# Changing a minibinder against a Rieske domain-containing protein

A phenylalanine, the second of an adjacent pair on a strand, is the landmark of this site on a Rieske domain-containing protein from Rikenellaceae. Facing it is a 69-residue minibinder with three helices. Every structure and binding effect here is computed, not measured.

Target sequence: MKTRSAIIAIAVLSFLGCAKEEKPVLPQTMVNLAISLTDPSYILLQNPLTAAKVSYFNALPVGYLGNGVIIVNTGTGYNAFDATCTNQDRKSITIVDQFFGECPVCKTRYNLLNGYAEGKGNLHLQRYNVTPNGNTLYVHN

Starting binder: DEERERYRRIIRAALRDQGMPYKALGETLLAMIEKFAGDERLARWYRSLYAALLDEAEEYRRRFGPPPQ

Structure prediction before any mutation:
């Protein structure tokens, strides 16, 4: 009797815990975009250890607060990050020195290979999924 | 100095986290330097990465002897 009640309670708690264990770095934002690697704006991403910022898709701003999405060729695949500074400022970071993100206000730098902040900042960039298909990269959450 | 260490961190991440073999990464960077010889910005980027790769190989040799194939 009591064992059956405990089993039901455990299952419910597990379900609720699973749904709430995702801790995004930014408020929830829908990201669903596609870029072509043959587009002159993004063709650089065919080369290893390169990065490009996507500010618009279908004429609409993308990413949290419209700050953009940065896509990275890692040499073995692709990563994508929201371009929003994860410290205090929520400003759109820029790509500096080819492969670093930099906040224009707090000057926090991010290694774009993995999205990690340098120095004291321990919040990484918000990551998105990348699904390659032929010459198209689908970036989504 | 600080900039050089940043490039070395990228190289270490590529070798370790992305699992790129040292030789394959080196051949790729040399190919990119040649491919982008007419684009000074990109050629300089890949040359800087290649220099960082050599720095990592030299440190590995100093600690552990000759690097693996």
């Amino acid at each position: 009797m009591k064992t059956r009640s405990a089993i039901i309670a455990i299952a419910v708690l597990s379900f609720l815990g699973c749904a709430k264990e995702e801790k995004p770095v930014l408020p929830q934002t829908m990201v669903n975009l596609a870029i072509s690697l043959t587009d002159p704006s993004y063709i650089l991403l065919q080369n290893p250890l390169t990065a490009a910022k996507v500010s618009y898709f279908n004429a609409l701003p993308v990413g949290y607060l419209g700050n953009g999405v940065i896509i990275v060729n890692t040499g073995t695949g692709y990563n994508a990050f929201d371009a929003t500074c994860t410290n205090q400022d929520r400003k759109s970071i820029t790509i500096v020195d080819q492969f670093f993100g930099e906040c224009p206000v707090c000057k926090t730098r991010y290694n774009l290979l993995n999205g990690y902040a340098e120095g004291k900042g321990n919040l990484h960039l918000q990551r998105y999924n990348v699904t390659p298909n032929g010459n198209t990269l689908y970036v989504h959450n | 100095d600080e900039e050089r260490e940043r490039y070395r961190r990228i190289i270490r991440a590529a070798l370790r986290d992305q699992g790129m073999p040292y030789k394959a990464l080196g051949e790729t960077l040399l190919a990119m330097i040649e491919k982008f010889a007419g684009d000074e910005r990109l050629a300089r980027w890949y040359r800087s990465l290649y220099a960082a790769l050599l720095d990592e190989a030299e440190e590995y040799r100093r600690r552990f002897g000759p690097p693996p194939q």

That landmark is target F100. Each mutant is built on the current lead, initially the starting binder, and compared with it. Changed residues always belong to the binder.

## Y7->L + M20->I

Y7, in helix 1, rests on target F100, and loop residue M20 lies against target G75 and T76. Does this pair help, hurt or do nothing?

Result: It helps predicted binding, and the mutant becomes the current lead. L7 has no stable contact, while I20 keeps methionine's partners. The stiffer, branched isoleucine may suit that loop, but neither change is tested alone.

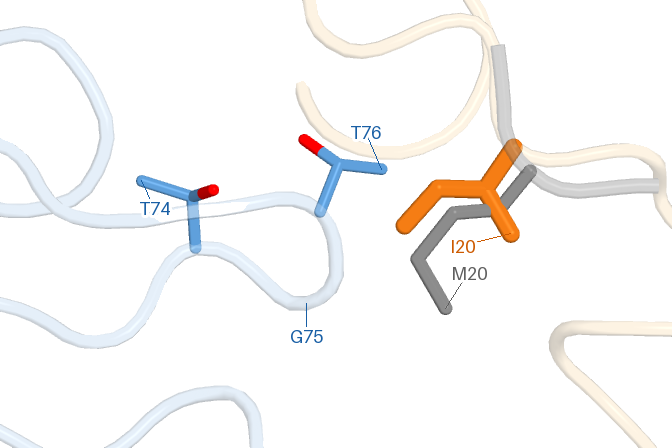
M20->I beside target T74, G75 and T76, with the old side chain gray, the new one orange and the target's residues blue. The close-ups each come from a single predicted structure, whose polar contacts are dashed; the text goes by what most predictions agree on, which may be fewer bonds.

## R41->E + L49->R

In helix 3, R41 hydrogen-bonds to target Q98, and binder L49 meets the target's own L49. What is your verdict?

Result: Very unfavourable; predicted binding falls sharply, with no reliable placement on the target. Pressing a charged arginine against a leucine is a plausible cause.

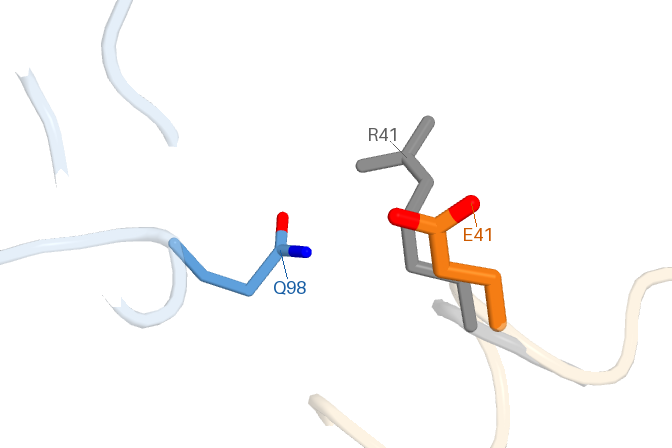
R41->E near target Q98, overlaid on the earlier pose.

## M32->A + R41->E

M32, in helix 2, covers target P48, while R41 bonds to target Q98. Is this a gain or a loss?

Result: Seemingly a large loss, as the model finds no convincing pose. Alanine is probably too short to cover the proline ring.

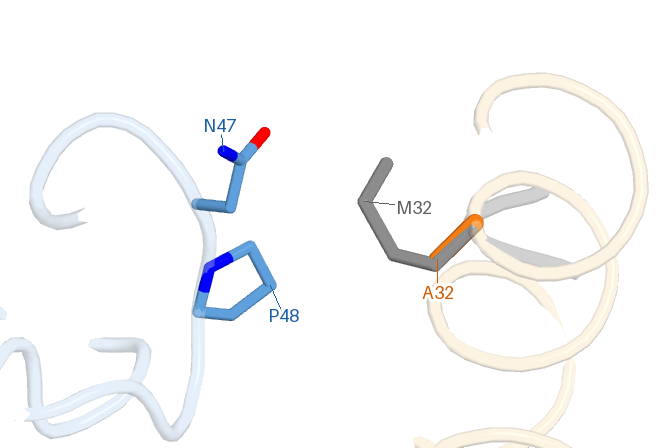
M32->A near target N47 and P48, overlaid on the earlier pose.

## A13->Y + D17->N + R41->L + Y46->V

In helix 1, A13 touches target L113 and D17 grazes target N114. In helix 3, R41 bonds to target Q98 and Y46 to the backbone of target P48. Are these changes tolerated?

Result: No, predicted affinity drops steeply and the pose is uncertain. Tyrosine may crowd position 13, and neither leucine nor valine has a side chain that can hydrogen-bond.

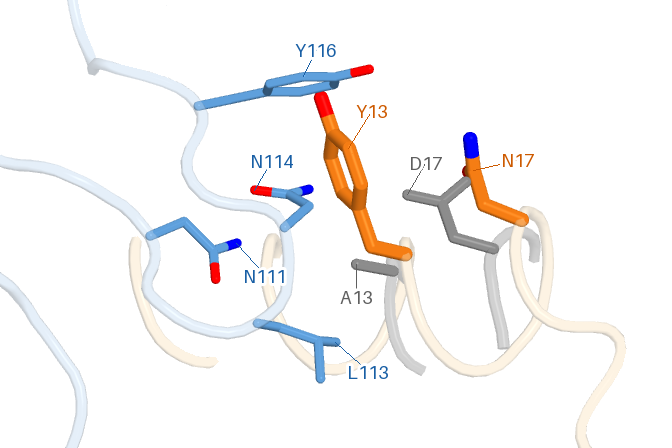
A13->Y + D17->N near target N111, L113, N114 and Y116, overlaid on the earlier pose.

## I20->T + W45->L

I20 lies on target G75 and T76. W45, in helix 3, bonds to the backbone of target L49 and leans on target Q98 and F99. How does binding shift, if at all?

Result: It shifts far downward in the prediction, leaving no dependable pose. Leucine lacks tryptophan's broad ring and donor group, and threonine offers less nonpolar surface than isoleucine. Either could matter.

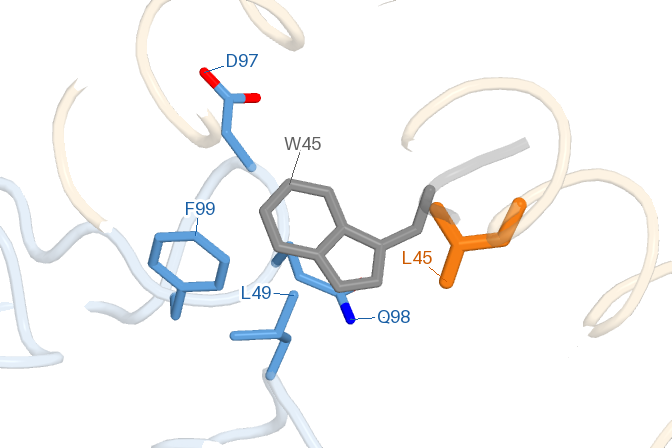
W45->L beside target L49, D97, Q98 and F99.

## I10->V + A13->E

In helix 1, I10 sits against target F99 and F100, and A13 against target L113. Helpful, harmful or neutral?

Result: Very harmful to predicted binding, and the binder cannot be placed with confidence. Valine may underfill the space by the phenylalanines, while glutamate brings charge to a nonpolar contact.

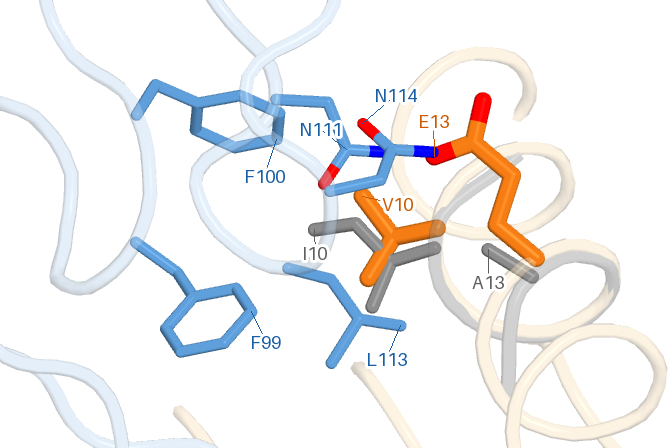
I10->V + A13->E near target F99, F100, N111 and L113, overlaid on the earlier pose.

## R6->Q + M32->H

R6, in helix 1, lies along target F100 and R109, despite the latter's like charge, and forms a salt bridge with target E118. M32 covers target P48. What verdict would you give?

Result: Strongly unfavourable; expected binding goes down and no clear pose emerges. Glutamine cannot form the salt bridge, and histidine may fit the proline less well than flexible methionine.

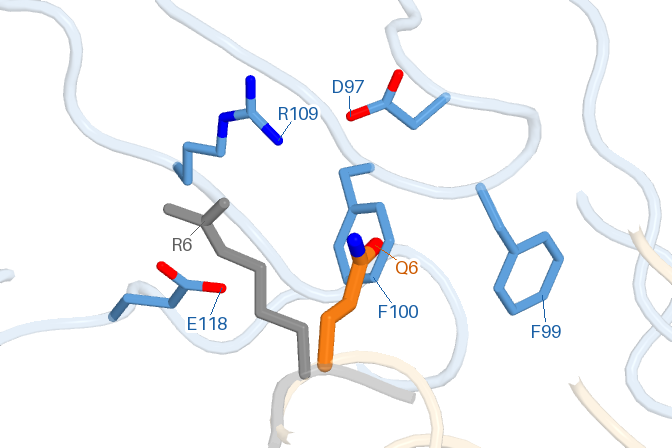
R6->Q near target F100, R109 and E118, overlaid on the earlier pose.

## R9->P + L29->V

R9, in helix 1, also forms a salt bridge with target E118. L29, in helix 2, has no lasting target contact. Gain or loss?

Result: Seemingly a heavy loss, with the modelled pose in doubt. Proline removes the charge and probably disrupts the helix, since it lacks a backbone NH.

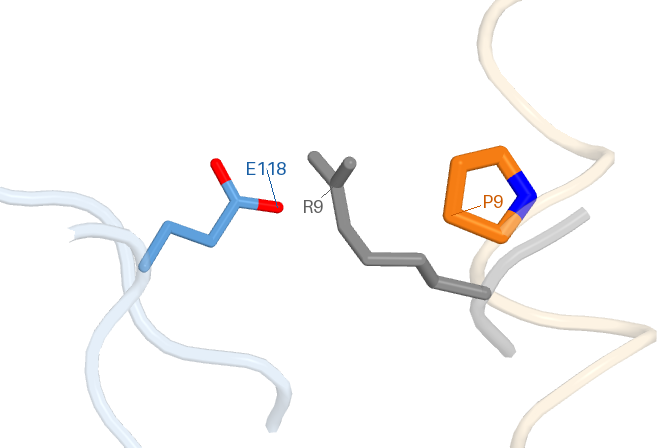
R9->P beside target E118.

## Q18->E + R41->E

Q18, late in helix 1, hydrogen-bonds to target T74 and T76 and touches target L113. R41 bonds to target Q98. Is affinity preserved?

Result: Yes, predicted affinity even improves, making this the current lead. E18 keeps the threonine bonds, and E41 only brushes target Q98. A carboxylate may be a stronger acceptor for the hydroxyls, though the credit cannot be divided. The earlier losses involving R41->E therefore more likely reflect its companion changes.

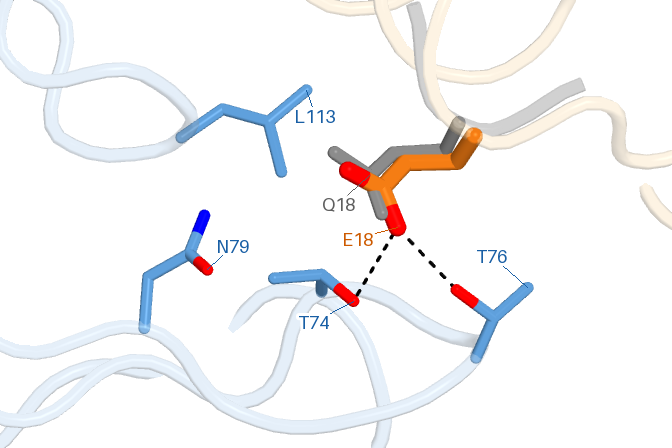
Q18->E beside target T74, T76, N79 and L113.

## E3->G + I20->Y + F36->Y + Y46->E

E3, in helix 1, is near the like-charged target D97, and I20 lies on target G75 and T76. F36, in helix 2, touches target N47, and Y46 bonds to the backbone of target P48. Which way does binding move?

Result: Far downward by prediction, without a trustworthy pose. Glycine may loosen the helix, tyrosine may crowd the loop, and a charged glutamate cannot donate to a backbone carbonyl.

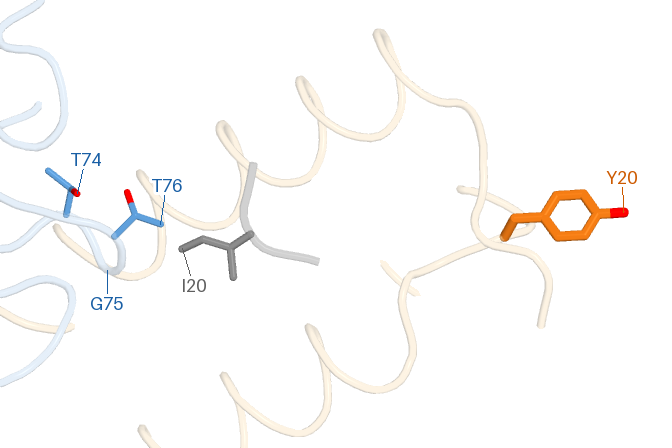
I20->Y near target T74, G75 and T76, overlaid on the earlier pose.

## R6->F + A13->V + F36->L + L49->Y

R6 pairs with target E118, A13 touches target L113, F36 meets target N47, and binder L49 meets target L49. Do these changes help, hurt or neither?

Result: They hurt predicted binding badly, and the placement is unresolved. A salt bridge becomes impossible, and larger side chains at 13 and 49 may not fit.

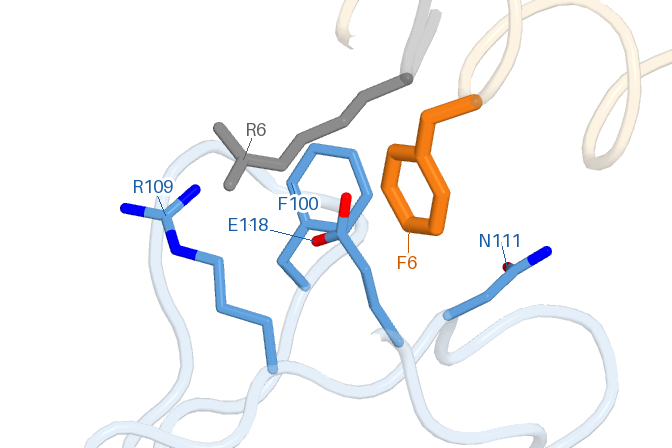
R6->F beside target F100, R109, N111 and E118.

## E3->K + L7->Y + L42->M + W45->Y

E3 is near target D97, and L7 makes no regular contact. In helix 3, L42 touches target L44, and W45 bonds to the backbone of target L49 beside target Q98 and F99. Your verdict?

Result: Favourable; predicted binding goes up, and this becomes the current lead. K3 forms a salt bridge with target D97, while the restored Y7 bonds to that residue's backbone and meets target F100. Y45 retains tryptophan's contacts. M42 only skims target L44, which F36 now reaches. Turning repulsion into attraction probably helps, but no change is isolated.

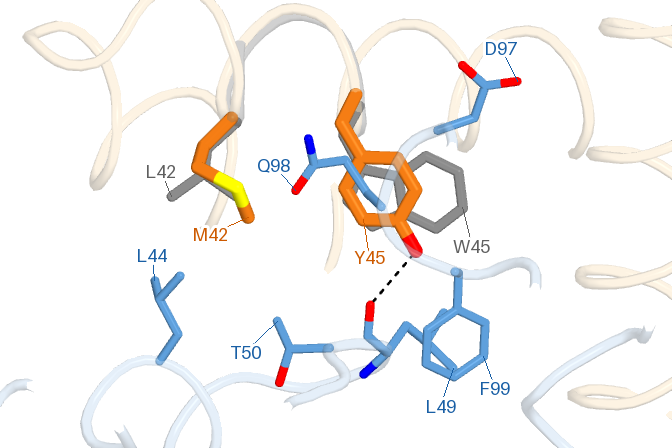
W45->Y + L42->M beside target L44, L49, T50, Q98 and F99.

## I10->L + E18->M

I10 sits against target F99 and F100. E18 bonds to target T74 and T76 and, in the current lead, touches target L113. Gain or loss?

Result: Seemingly neither; the prediction is about level, so the current lead stays. L10 keeps the phenylalanines and reaches target L113, which A13 no longer touches. M18 rests on target T74 and L113 without hydrogen bonds. Nonpolar contact may offset the missing bonds.

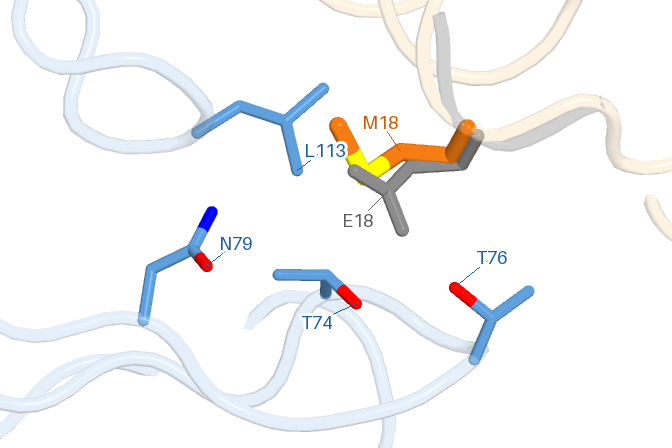
E18->M beside target T74, T76, N79 and L113.

## R9->L + Y45->L

R9 pairs with target E118. Y45 bonds to the backbone of target L49 and leans on target Q98 and F99. Is this pair tolerated?

Result: No, predicted affinity is lower. L9 touches target E118 and makes a backbone bond to target N111, but the salt bridge is gone. L45 lies on target D97 and Q98, losing the backbone bond and target F99. Both mutants with leucine at 45 fare poorly, suggesting a preference for a ring that can hydrogen-bond.

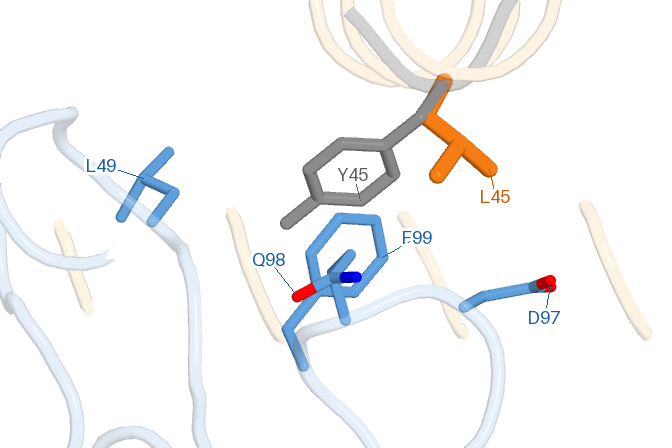
Y45->L beside target L49, D97, Q98 and F99.

## R6->K + E18->Y + F36->Y + Y46->F

R6 pairs with target E118, and E18 bonds to target T74 and T76. F36 touches target L44 and N47, and Y46 bonds to the backbone of target P48. How does binding shift?

Result: Sharply downward in the model, with no secure pose. Although lysine keeps the charge at 6, phenylalanine lacks the bonding hydroxyl at 46, and tyrosine may be too bulky at 18.

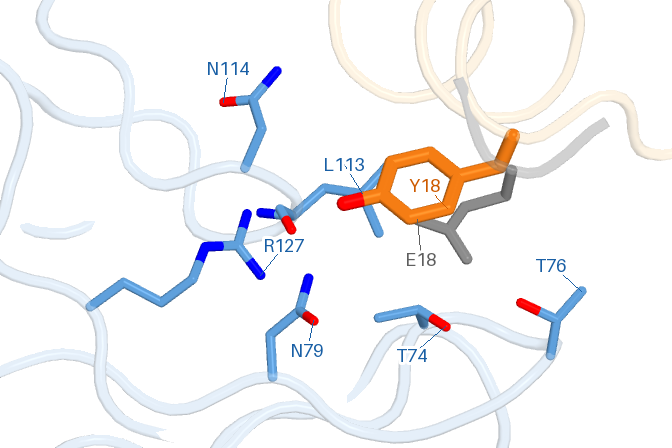
E18->Y near target T74, T76, N79 and L113, overlaid on the earlier pose.

## E18->A + L25->N + E41->L + L49->I

E18 bonds to target T74 and T76, and E41, in the current lead, to target Q98. Binder L49 meets target L49, which L25 in helix 2 grazes. Helpful, harmful or neutral?

Result: Very harmful to expected binding, and no pose is credible. Alanine offers neither glutamate's bonds nor methionine's surface, and polar N25 may unsettle the binder's core.

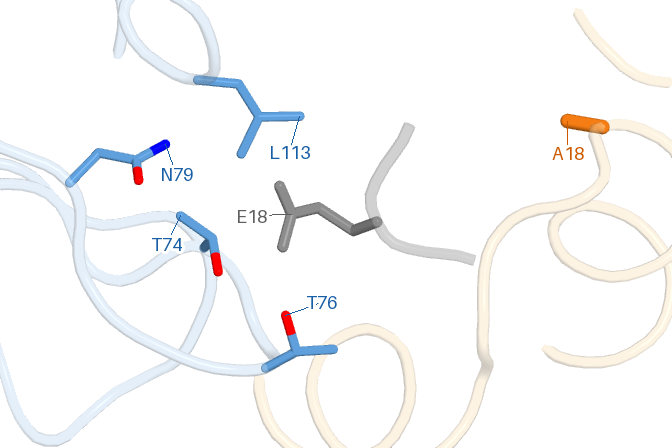
E18->A near target T74, T76, N79 and L113, overlaid on the earlier pose.

## I20->V + Y46->N

I20 lies on target G75 and T76, and Y46 bonds to the backbone of target P48. What is the verdict?

Result: Very unfavourable; predicted binding falls a long way. V20 keeps its partners, but N46 bonds to target N47 instead. In helix 1, R6 trades target E118 for target D97, and Y7 loses its backbone bond. The shorter asparagine may let the whole binder slip.

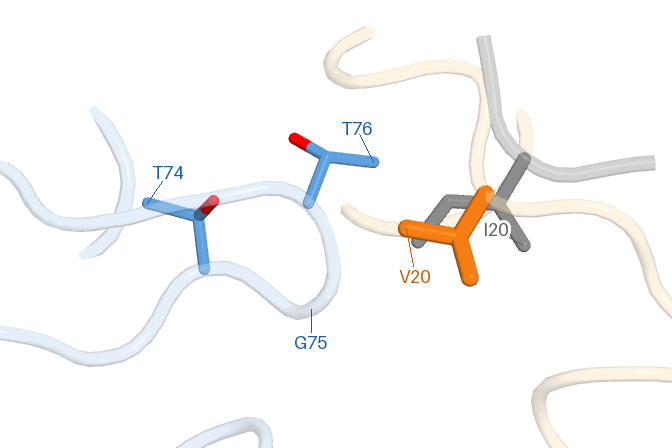
I20->V beside target T74, G75 and T76.

## R6->D + E18->D

R6 lies along target F100 and R109 and pairs with target E118. E18 bonds to target T74 and T76 and touches target L113. Gain or loss?

Result: Seemingly a loss in predicted binding. D6 forms a salt bridge with target R109 but sits near the like-charged target E118. D18 keeps its hydrogen bonds without the close packing. Both shorter side chains probably cover too little surface.

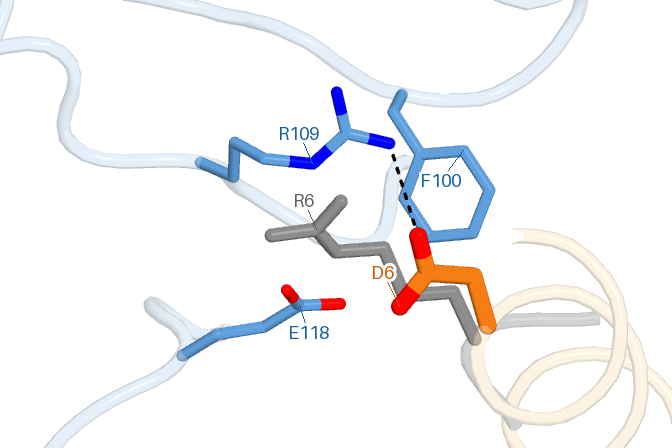
R6->D beside target F100, R109 and E118.

## R6->N + F36->L

R6 spans target F100, R109 and E118, while F36 touches target L44 and N47. Is affinity maintained?

Result: No, modelled affinity declines. N6 keeps only target F100, and L36 scarcely reaches target N47. Y7 loses its contacts with target D97 and F100, and a new bond from D17 to target N114 apparently does not compensate. Lost reach and charge are likely reasons.

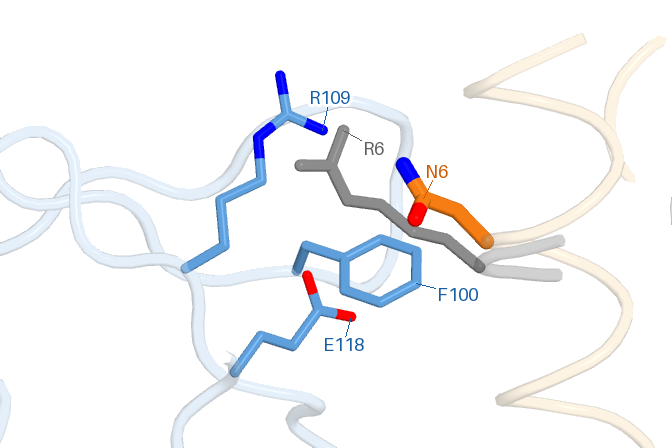
R6->N beside target F100, R109 and E118.

## What this target wants

The best design carries E3->K + Q18->E + M20->I + R41->E + L42->M + W45->Y, with Y7 restored. It is predicted to bind far better than the starting binder, with a confidently modelled interface.

Final binder: DEKRERYRRIIRAALRDEGIPYKALGETLLAMIEKFAGDEEMARYYRSLYAALLDEAEEYRRRFGPPPQ

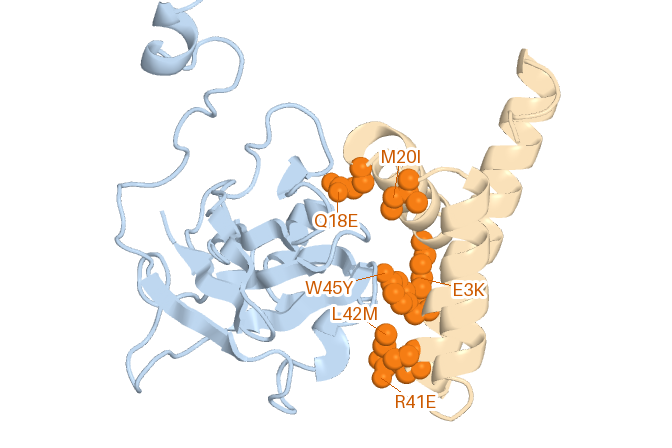
The final complex, with the target pale blue, the binder pale orange and side chains that differ from the start as orange spheres.

Because changes always come in groups, each preference is an inference. On binder helix 1, the predictions favor positive charges: K3 facing target D97, and R6 and R9 facing target E118. They favor Y7 by target F100, isoleucine or leucine at 10 against target F99 and F100, and a small A13 by target L113. Glutamate suits position 18 by target T74 and T76, though methionine is level when paired with L10. Isoleucine suits loop position 20.

On binder helices 2 and 3, the predictions favor M32 over target P48, F36 by target L44 and N47, and leucine at 49 against target L49. E41 is accepted beside target Q98. Tyrosine or tryptophan at 45 and tyrosine at 46 combine a broad ring with a hydrogen bond to the target's backbone.

The predictions argue against proline within helix 1, bulk at 13, charge in the nonpolar contacts at 13 and 49, and shorter side chains at 6, 32, 36, 45 and 46.